# Reviewing a minibinder against a bacterial MIP18 family-like domain-containing protein

The binder covers two neighboring surfaces of its target, a bacterial MIP18 family-like domain-containing protein. One is a helical face rich in acidic side chains. The other is a largely hydrophobic patch of tryptophan, methionine, proline and isoleucine, much of it in loops. The 86-residue binder lays helix 1 along the first and helix 2 across the second.

Target sequence: MREALKEVIDPEIGVNIVDLGLVYRIERTEARIVVTMTMTSPACPMAGVVIDDVQATLGELTSDALPVDVDLVWEPPWAPKMMSEAAREQMGWPIA

Starting design: PDLRGLSRSEKIALGLAKRRARARRVLREYAKNARAVFEAKMRRLERQRDAALRAGRDGAKKLEEVEEWMMFERIKYKLFLRNAAQ

Predicted starting complex, target first:
């Protein structure tokens, strides 16, 4: 499931949400899938778009039997250090 | 939208197109104020950087964190402008 979420792009940044460090947990029960995630800012206007993409991406992986819930959280607060090296590279983060 | 007669792959493609169209609308609306929002964030970070510099050694960890945030916000704003122009 985590690998599948690499298809979900933050449209503001253009990098996938897994490499940005936005996906905190993915839990699957018999009744549902719950994705616990955050955004880079509480004021981010793109949260609804990203949540819709998460639900659609994981819904395509299941036989439509399990609802996908997204739990948008703000603890721990996101910080740039949570990004992978791949994300920094893709963003054009300066290298010495 | 009328889903009658659509294959699974066509339904998936239609859903993706709708989500992409929504993303473009949200980006366009956000772009109207993006410069002001970015400038306000940078002013706050600059105040934090200046305070950390005044703290000398006690502010060194905070200074590193603030500079990382400033770099992130600058790159994000540049990418946002590029992406919103599409």
């Amino acid at each position: 499931m985590r690998e599948a979420l690499k298809e979900v792009i933050d449209p503001e940044i253009g990098v996938n949400i897994v490499d940005l460090g936005l996906v905190y947990r993915i839990e699957r029960t018999e009744a549902r899938i719950v994705v616990t995630m955050t955004m880079t800012s509480p004021a981010c206007p793109m949260a609804g778009v990203v949540i819709d993409d998460v639900q659609a991406t994981l819904g395509e992986l299941t036989s439509d039997a399990l609802p996908v819930d997204v739990d948008l959280v703000w603890e721990p607060p996101w910080a740039p250090k949570m990004m992978s090296e791949a994300a920094r590279e893709q963003m054009g983060w300066p290298i010495a | 939208p009328d889903l009658r007669g659509l294959s699974r792959s066509e339904k998936i493609a239609l859903g993706l197109a709708k989500r992409r169209a929504r993303a473009r609308r949200v980006l366009r609306e956000y772009a109207k104020n993006a410069r002001a929002v970015f400038e306000a964030k940078m002013r706050r970070l600059e105040r934090q950087r200046d305070a950390a510099l005044r703290a000398g050694r006690d502010g060194a960890k905070k200074l590193e964190e603030v500079e990382e945030w400033m770099m992130f916000e600058r790159i994000k704003y540049k990418l946002f402008l590029r992406n919103a122009a599409q």

All structures and binding outcomes here are computed, and none has been measured. Each variant is made from and compared with the reference, the best design up to that point.

## Trp69Met

Trp69Met leaves predicted binding about the same, so the starting design remains the reference. On helix 2, the tryptophan rests against target Trp78, Ala79 and Pro80. Methionine keeps Trp78 and Pro80 but loses Ala79. Elsewhere, binder Leu27 leaves target Met46, and binder Glu68 loses its salt bridge to target Arg88. A flexible nonpolar side chain appears able to stand in for the ring.

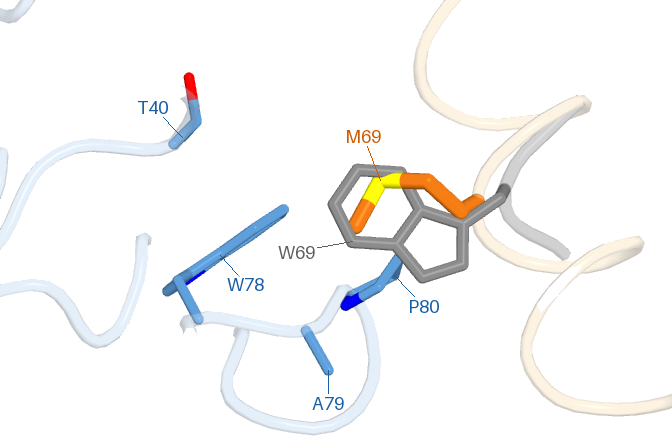
Trp69Met, with the old side chain in gray, the new one in orange, and target Thr40, Trp78, Ala79 and Pro80 in blue. These views use one predicted model apiece and draw its polar contacts as dashes; the discussion ignores those that don't recur across predictions.

## Ile75Gln

The Ile75Gln variant is predicted to bind about as tightly as the reference and is set aside. Isoleucine on helix 2 touches target Met91 and Trp93. Glutamine gives up Trp93 but hydrogen bonds to the backbone of Met91 and Gly92. Binder Lys76 gains a salt bridge to target Glu12, while binder Glu68 loses target Arg88 and Trp93. These gains and losses may cancel.

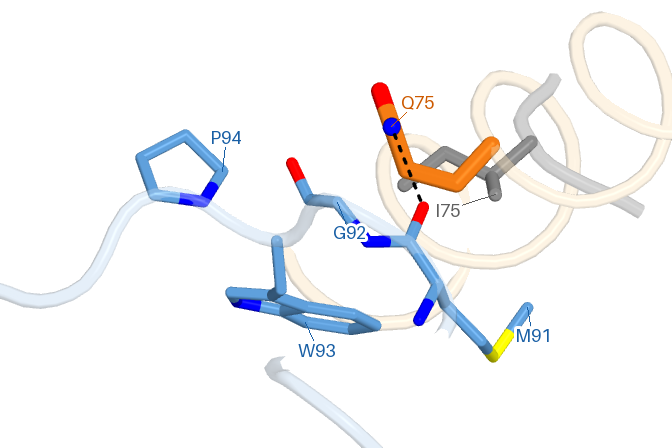
Ile75Gln beside target Met91, Gly92, Trp93 and Pro94.

## Arg20Lys

Predicted binding hardly changes with Arg20Lys, and arginine stays. From helix 1 it forms a salt bridge with target Asp53, whereas the shorter lysine finds no lasting partner. The bridge may be dispensable because binder Arg19 also pairs with that aspartate.

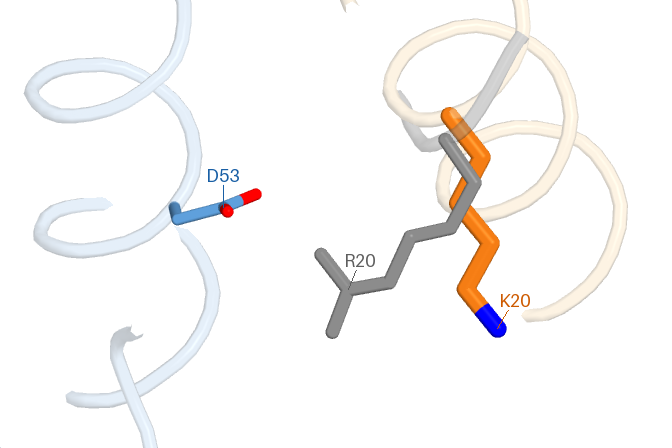
Arg20Lys with target Asp53.

## Ala23Arg

Ala23Arg makes no clear difference to predicted binding and is not kept. The alanine on helix 1 only grazes target Met46 and Val49, while arginine packs against Val49. Binder Val26 and Tyr30 gain packing nearby, but binder Arg8 and Ile12 let go of target Glu60, so contact seems to be redistributed along the helix.

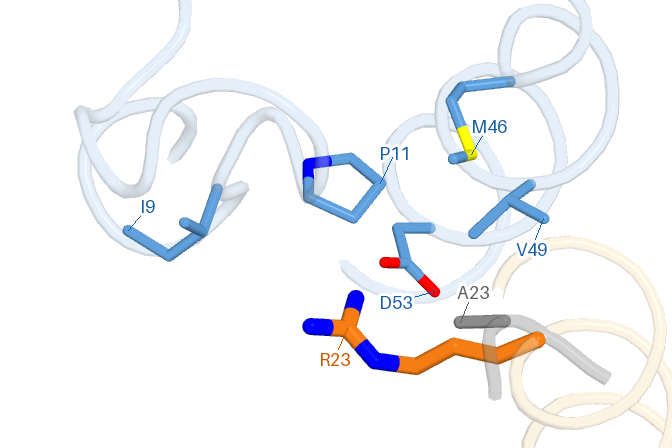
Ala23Arg among target Ile9, Pro11, Met46, Val49 and Asp53.

## Leu16Lys

With Leu16Lys, the binder is predicted to bind more tightly, and this variant becomes the reference. Leucine at this helix 1 position has no consistent contact with the target. Lysine forms a salt bridge with target Glu7, which probably explains the gain: a long, positive side chain suits this acidic surface. Binder Leu27 also gains contact with target Glu12, although binder Tyr30 loses its hydrogen bond to that residue.

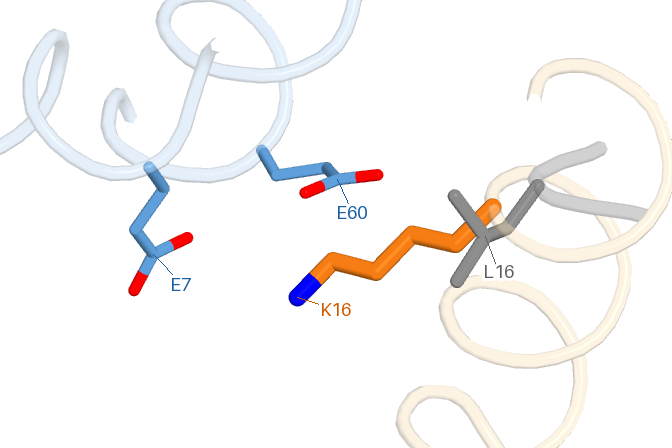
Leu16Lys with target Glu7 and Glu60.

## Lys16Ser

Lys16Ser is predicted to bind more weakly, so lysine is retained. The salt bridge to target Glu7 disappears, and the short, neutral serine makes no stable contact in its place. Taken with the leucine result, this suggests that the position needs charge and reach, and that polarity alone is insufficient.

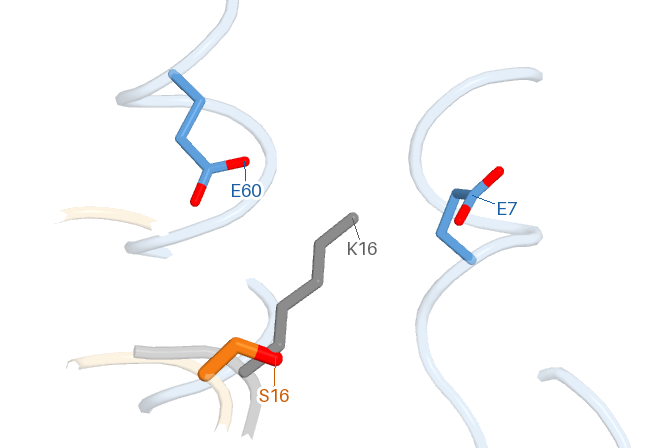
Lys16Ser with target Glu7 and Glu60.

## Phe72Trp

Phe72Trp gives a design predicted to bind more weakly and is dropped. The phenylalanine on helix 2 sits at the center of the hydrophobic patch, against target Ile13, Thr40, Trp78, Pro80, Met83, Met91 and Trp93. Tryptophan touches the same residues, so the contacts do not explain the loss. Its larger ring may fit the space less comfortably.

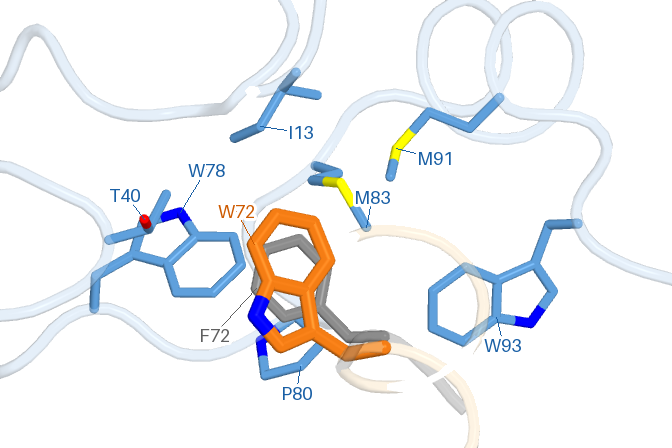
Phe72Trp amid target Ile13, Thr40, Trp78, Pro80, Met83, Met91 and Trp93.

## Ile75Tyr

The Ile75Tyr variant is predicted to bind more weakly, and the reference stands. Tyrosine keeps target Met91 but trades Trp93 for packing and a backbone hydrogen bond at Ile13. Binder Phe80 and Asn83 lose target Glu12, though binder Lys76 gains it, and binder Glu68 parts from target Arg88. Since glutamine is tolerated here, the ring's bulk is a likelier problem than its polar hydroxyl.

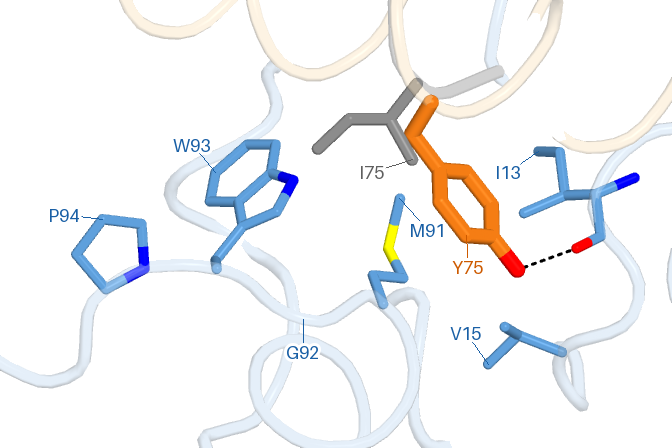
Ile75Tyr near target Ile13, Met91, Gly92 and Trp93.

## Ala23Ile

With Ala23Ile, the design is predicted to bind more weakly, so alanine stays. In the current reference it touches target Pro11, and isoleucine adds Val49. However, binder Arg8 loses its hydrogen bond to target Glu60, and binder Leu27 and Asn83 lose target Glu12, despite some new packing elsewhere. Isoleucine branches close to the backbone and may be harder to accommodate than the flexible arginine tolerated earlier.

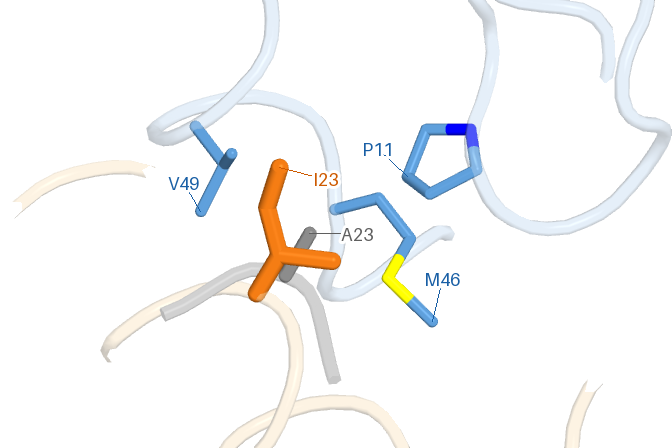
Ala23Ile beside target Pro11, Met46 and Val49.

## Phe72Ile

Phe72Ile is predicted to bind more weakly and is not carried forward. Isoleucine still reaches target Trp78, Pro80 and Trp93, but loses Ile13, Thr40, Met83 and Met91. The shorter side chain probably leaves the patch underfilled. New hydrogen bonds from binder Lys76 to target Thr40 and from binder Asn83 to the backbone of target Ile13 apparently do not compensate.

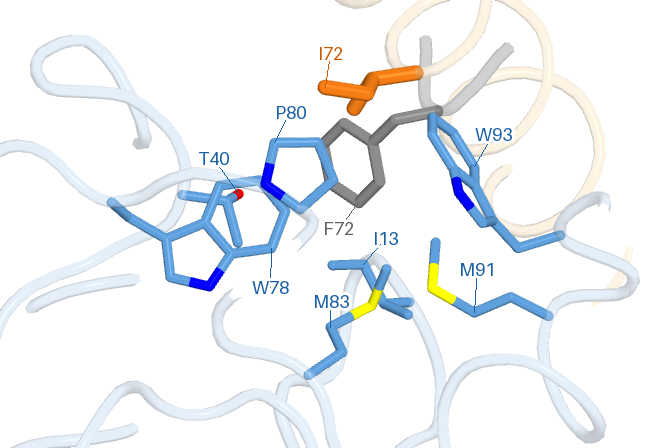
Phe72Ile amid target Ile13, Thr40, Trp78, Pro80, Met83, Met91 and Trp93.

## Arg19Phe

The Arg19Phe mutation weakens predicted binding, leaving the reference unchanged. Arginine on helix 1 lies against target Asp52, Asp53 and Ala56 and forms salt bridges with Asp53 and Glu60. Phenylalanine preserves the packing but cannot pair with either acid. Among other shifts, binder Lys16 exchanges its salt bridge with target Glu7 for a backbone hydrogen bond. Charge pairing seems to be what this site rewards.

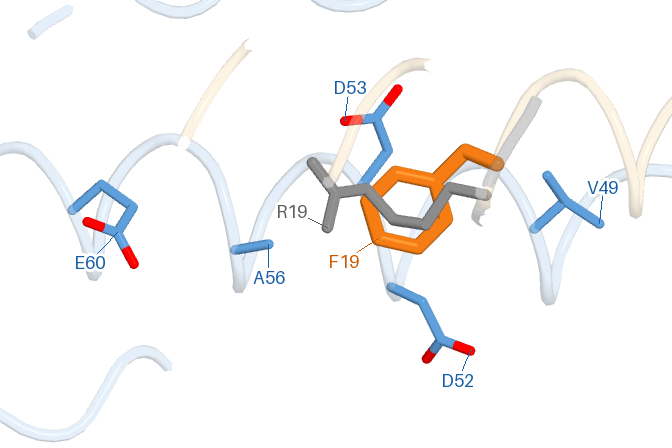
Arg19Phe facing target Val49, Asp52, Asp53, Ala56 and Glu60.

## Phe72Met

A binder carrying Phe72Met is predicted to bind more weakly, so phenylalanine remains. Methionine holds target Trp78, Pro80, Met83, Met91 and Trp93 but misses Ile13 and Thr40, the latter now hydrogen bonded to binder Lys76. With larger, branched and flexible replacements all falling short, the patch appears to select for the shape of a phenyl ring.

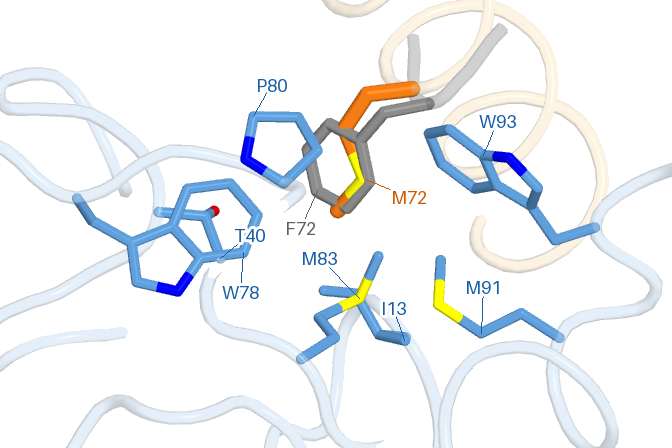
Phe72Met amid target Ile13, Thr40, Trp78, Pro80, Met83, Met91 and Trp93.

## Tyr77Leu

Tyr77Leu is predicted to bind more tightly and joins Leu16Lys in the reference. Neither side chain at this helix 2 position makes sustained contact with the target, so the interface offers no explanation. Leucine favors helices more than tyrosine does and might help the binder hold its shape.

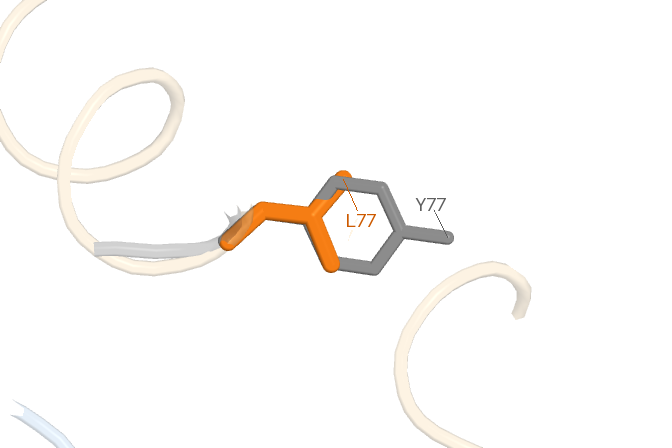
Tyr77Leu, with no target residue close enough to be drawn.

## Glu68Phe

The Glu68Phe variant is predicted to bind far more weakly and is discarded. Both side chains reach from helix 2 to target Pro80, Lys81 and Trp93, but only glutamate forms a salt bridge with Arg88. That bridge also disappears in Trp69Met and Ile75Gln without a clear penalty, so its loss is unlikely to be the whole cause. Replacing an acid with a bulky nonpolar ring beside target Lys81 and Arg88 may add to the cost.

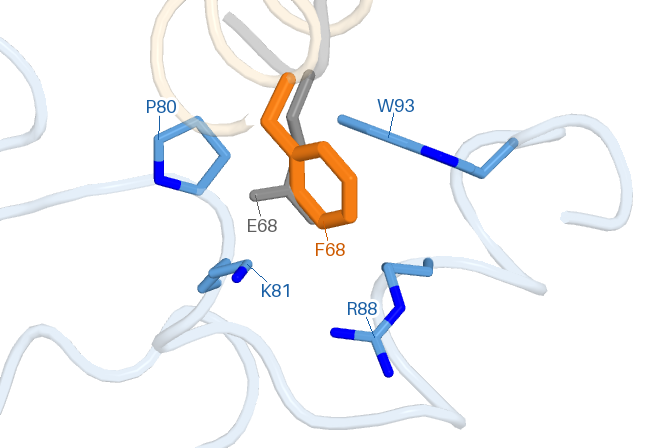
Glu68Phe beside target Pro80, Lys81, Arg88 and Trp93.

## Phe80Thr

With Phe80Thr, the design is predicted to bind more tightly and becomes the reference. Either residue on helix 2 packs against target Glu12 and shares a backbone-to-backbone hydrogen bond with it. Binder Lys76 gains a hydrogen bond to target Thr40, while binder Arg19 loses target Asp52 and binder Asn83 loses target Pro11. These mixed changes do not settle the cause, but a small polar side chain may be a better neighbor for the glutamate.

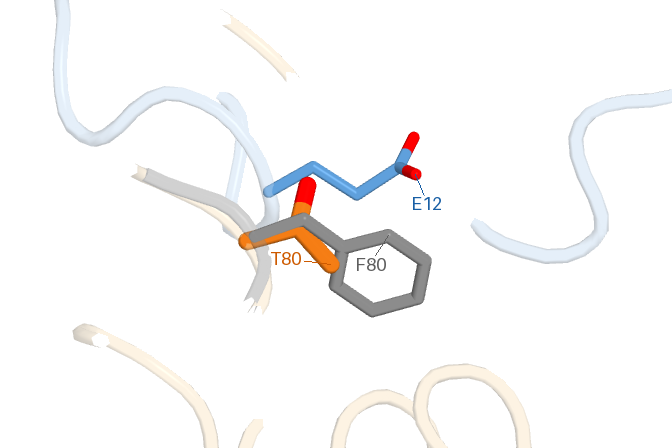
Phe80Thr with target Glu12.

## Leu14Val

Leu14Val has no appreciable effect on predicted binding and is not adopted. Neither leucine nor valine engages the target from this helix 1 position, which is consistent with the outcome.

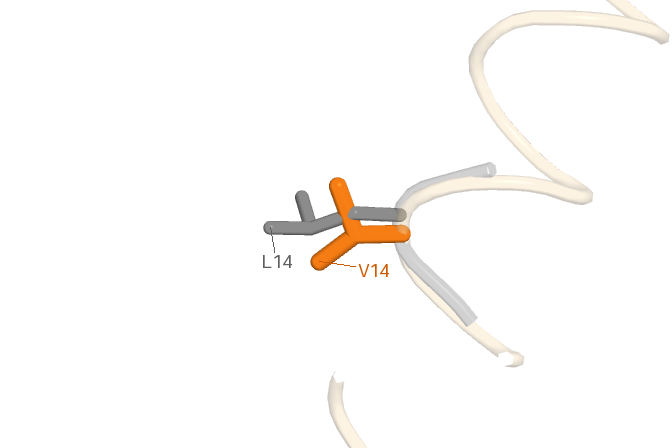
Leu14Val, with no target residue near enough to be drawn.

## Ile75Leu

Ile75Leu is predicted to bind about as tightly as the reference, which keeps its isoleucine. Leucine maintains the contacts with target Met91 and Trp93 and adds Gly92. These similarly sized hydrophobic side chains seem interchangeable here.

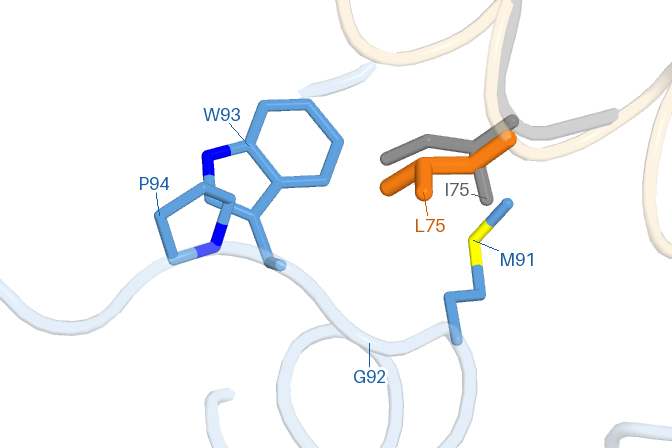
Ile75Leu beside target Met91, Gly92, Trp93 and Pro94.

## Leu16Lys + Tyr77Leu + Phe80Thr

The best design carries Leu16Lys + Tyr77Leu + Phe80Thr. It is predicted to bind far more tightly than the starting design, and its interface is modelled with confidence.

Final design: PDLRGLSRSEKIALGKAKRRARARRVLREYAKNARAVFEAKMRRLERQRDAALRAGRDGAKKLEEVEEWMMFERIKLKLTLRNAAQ

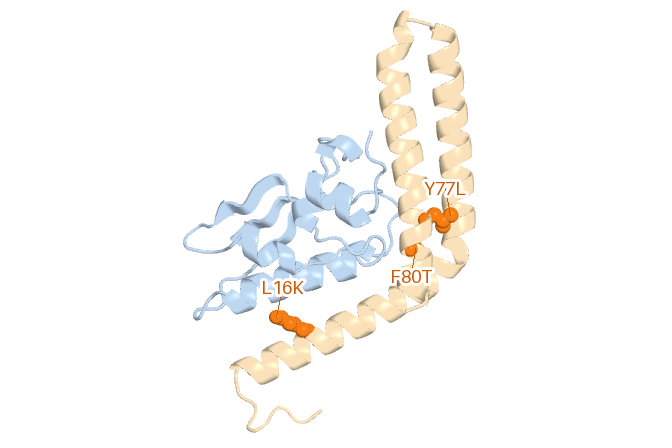
The whole final complex, with the target in pale blue, the binder in pale orange and the side chains of Leu16Lys + Tyr77Leu + Phe80Thr as orange spheres.

## What this target wants from a binder

Along helix 1, the predictions favor long, positive side chains that reach the target's acids: lysine at binder position 16 for Glu7, and arginine at 19 for Asp53 and Glu60. The salt bridge from position 20 seems less important. Alanine suffices at 23, next to target Pro11.

On helix 2, they favor phenylalanine at 72 to fill the hydrophobic patch and glutamate at 68 beside target Lys81 and Arg88. Nearby positions are more forgiving, with 69 accepting tryptophan or methionine and 75 accepting isoleucine, leucine or glutamine. Threonine is preferred to phenylalanine at 80, beside target Glu12, and leucine to tyrosine at 77, away from direct contact.

The predictions argue against removing the positive charge at binder positions 16 or 19, placing isoleucine at 23 or tyrosine at 75, and changing the size or shape of the side chain at 72. Most strongly, they argue against exchanging the acid at 68 for a nonpolar ring.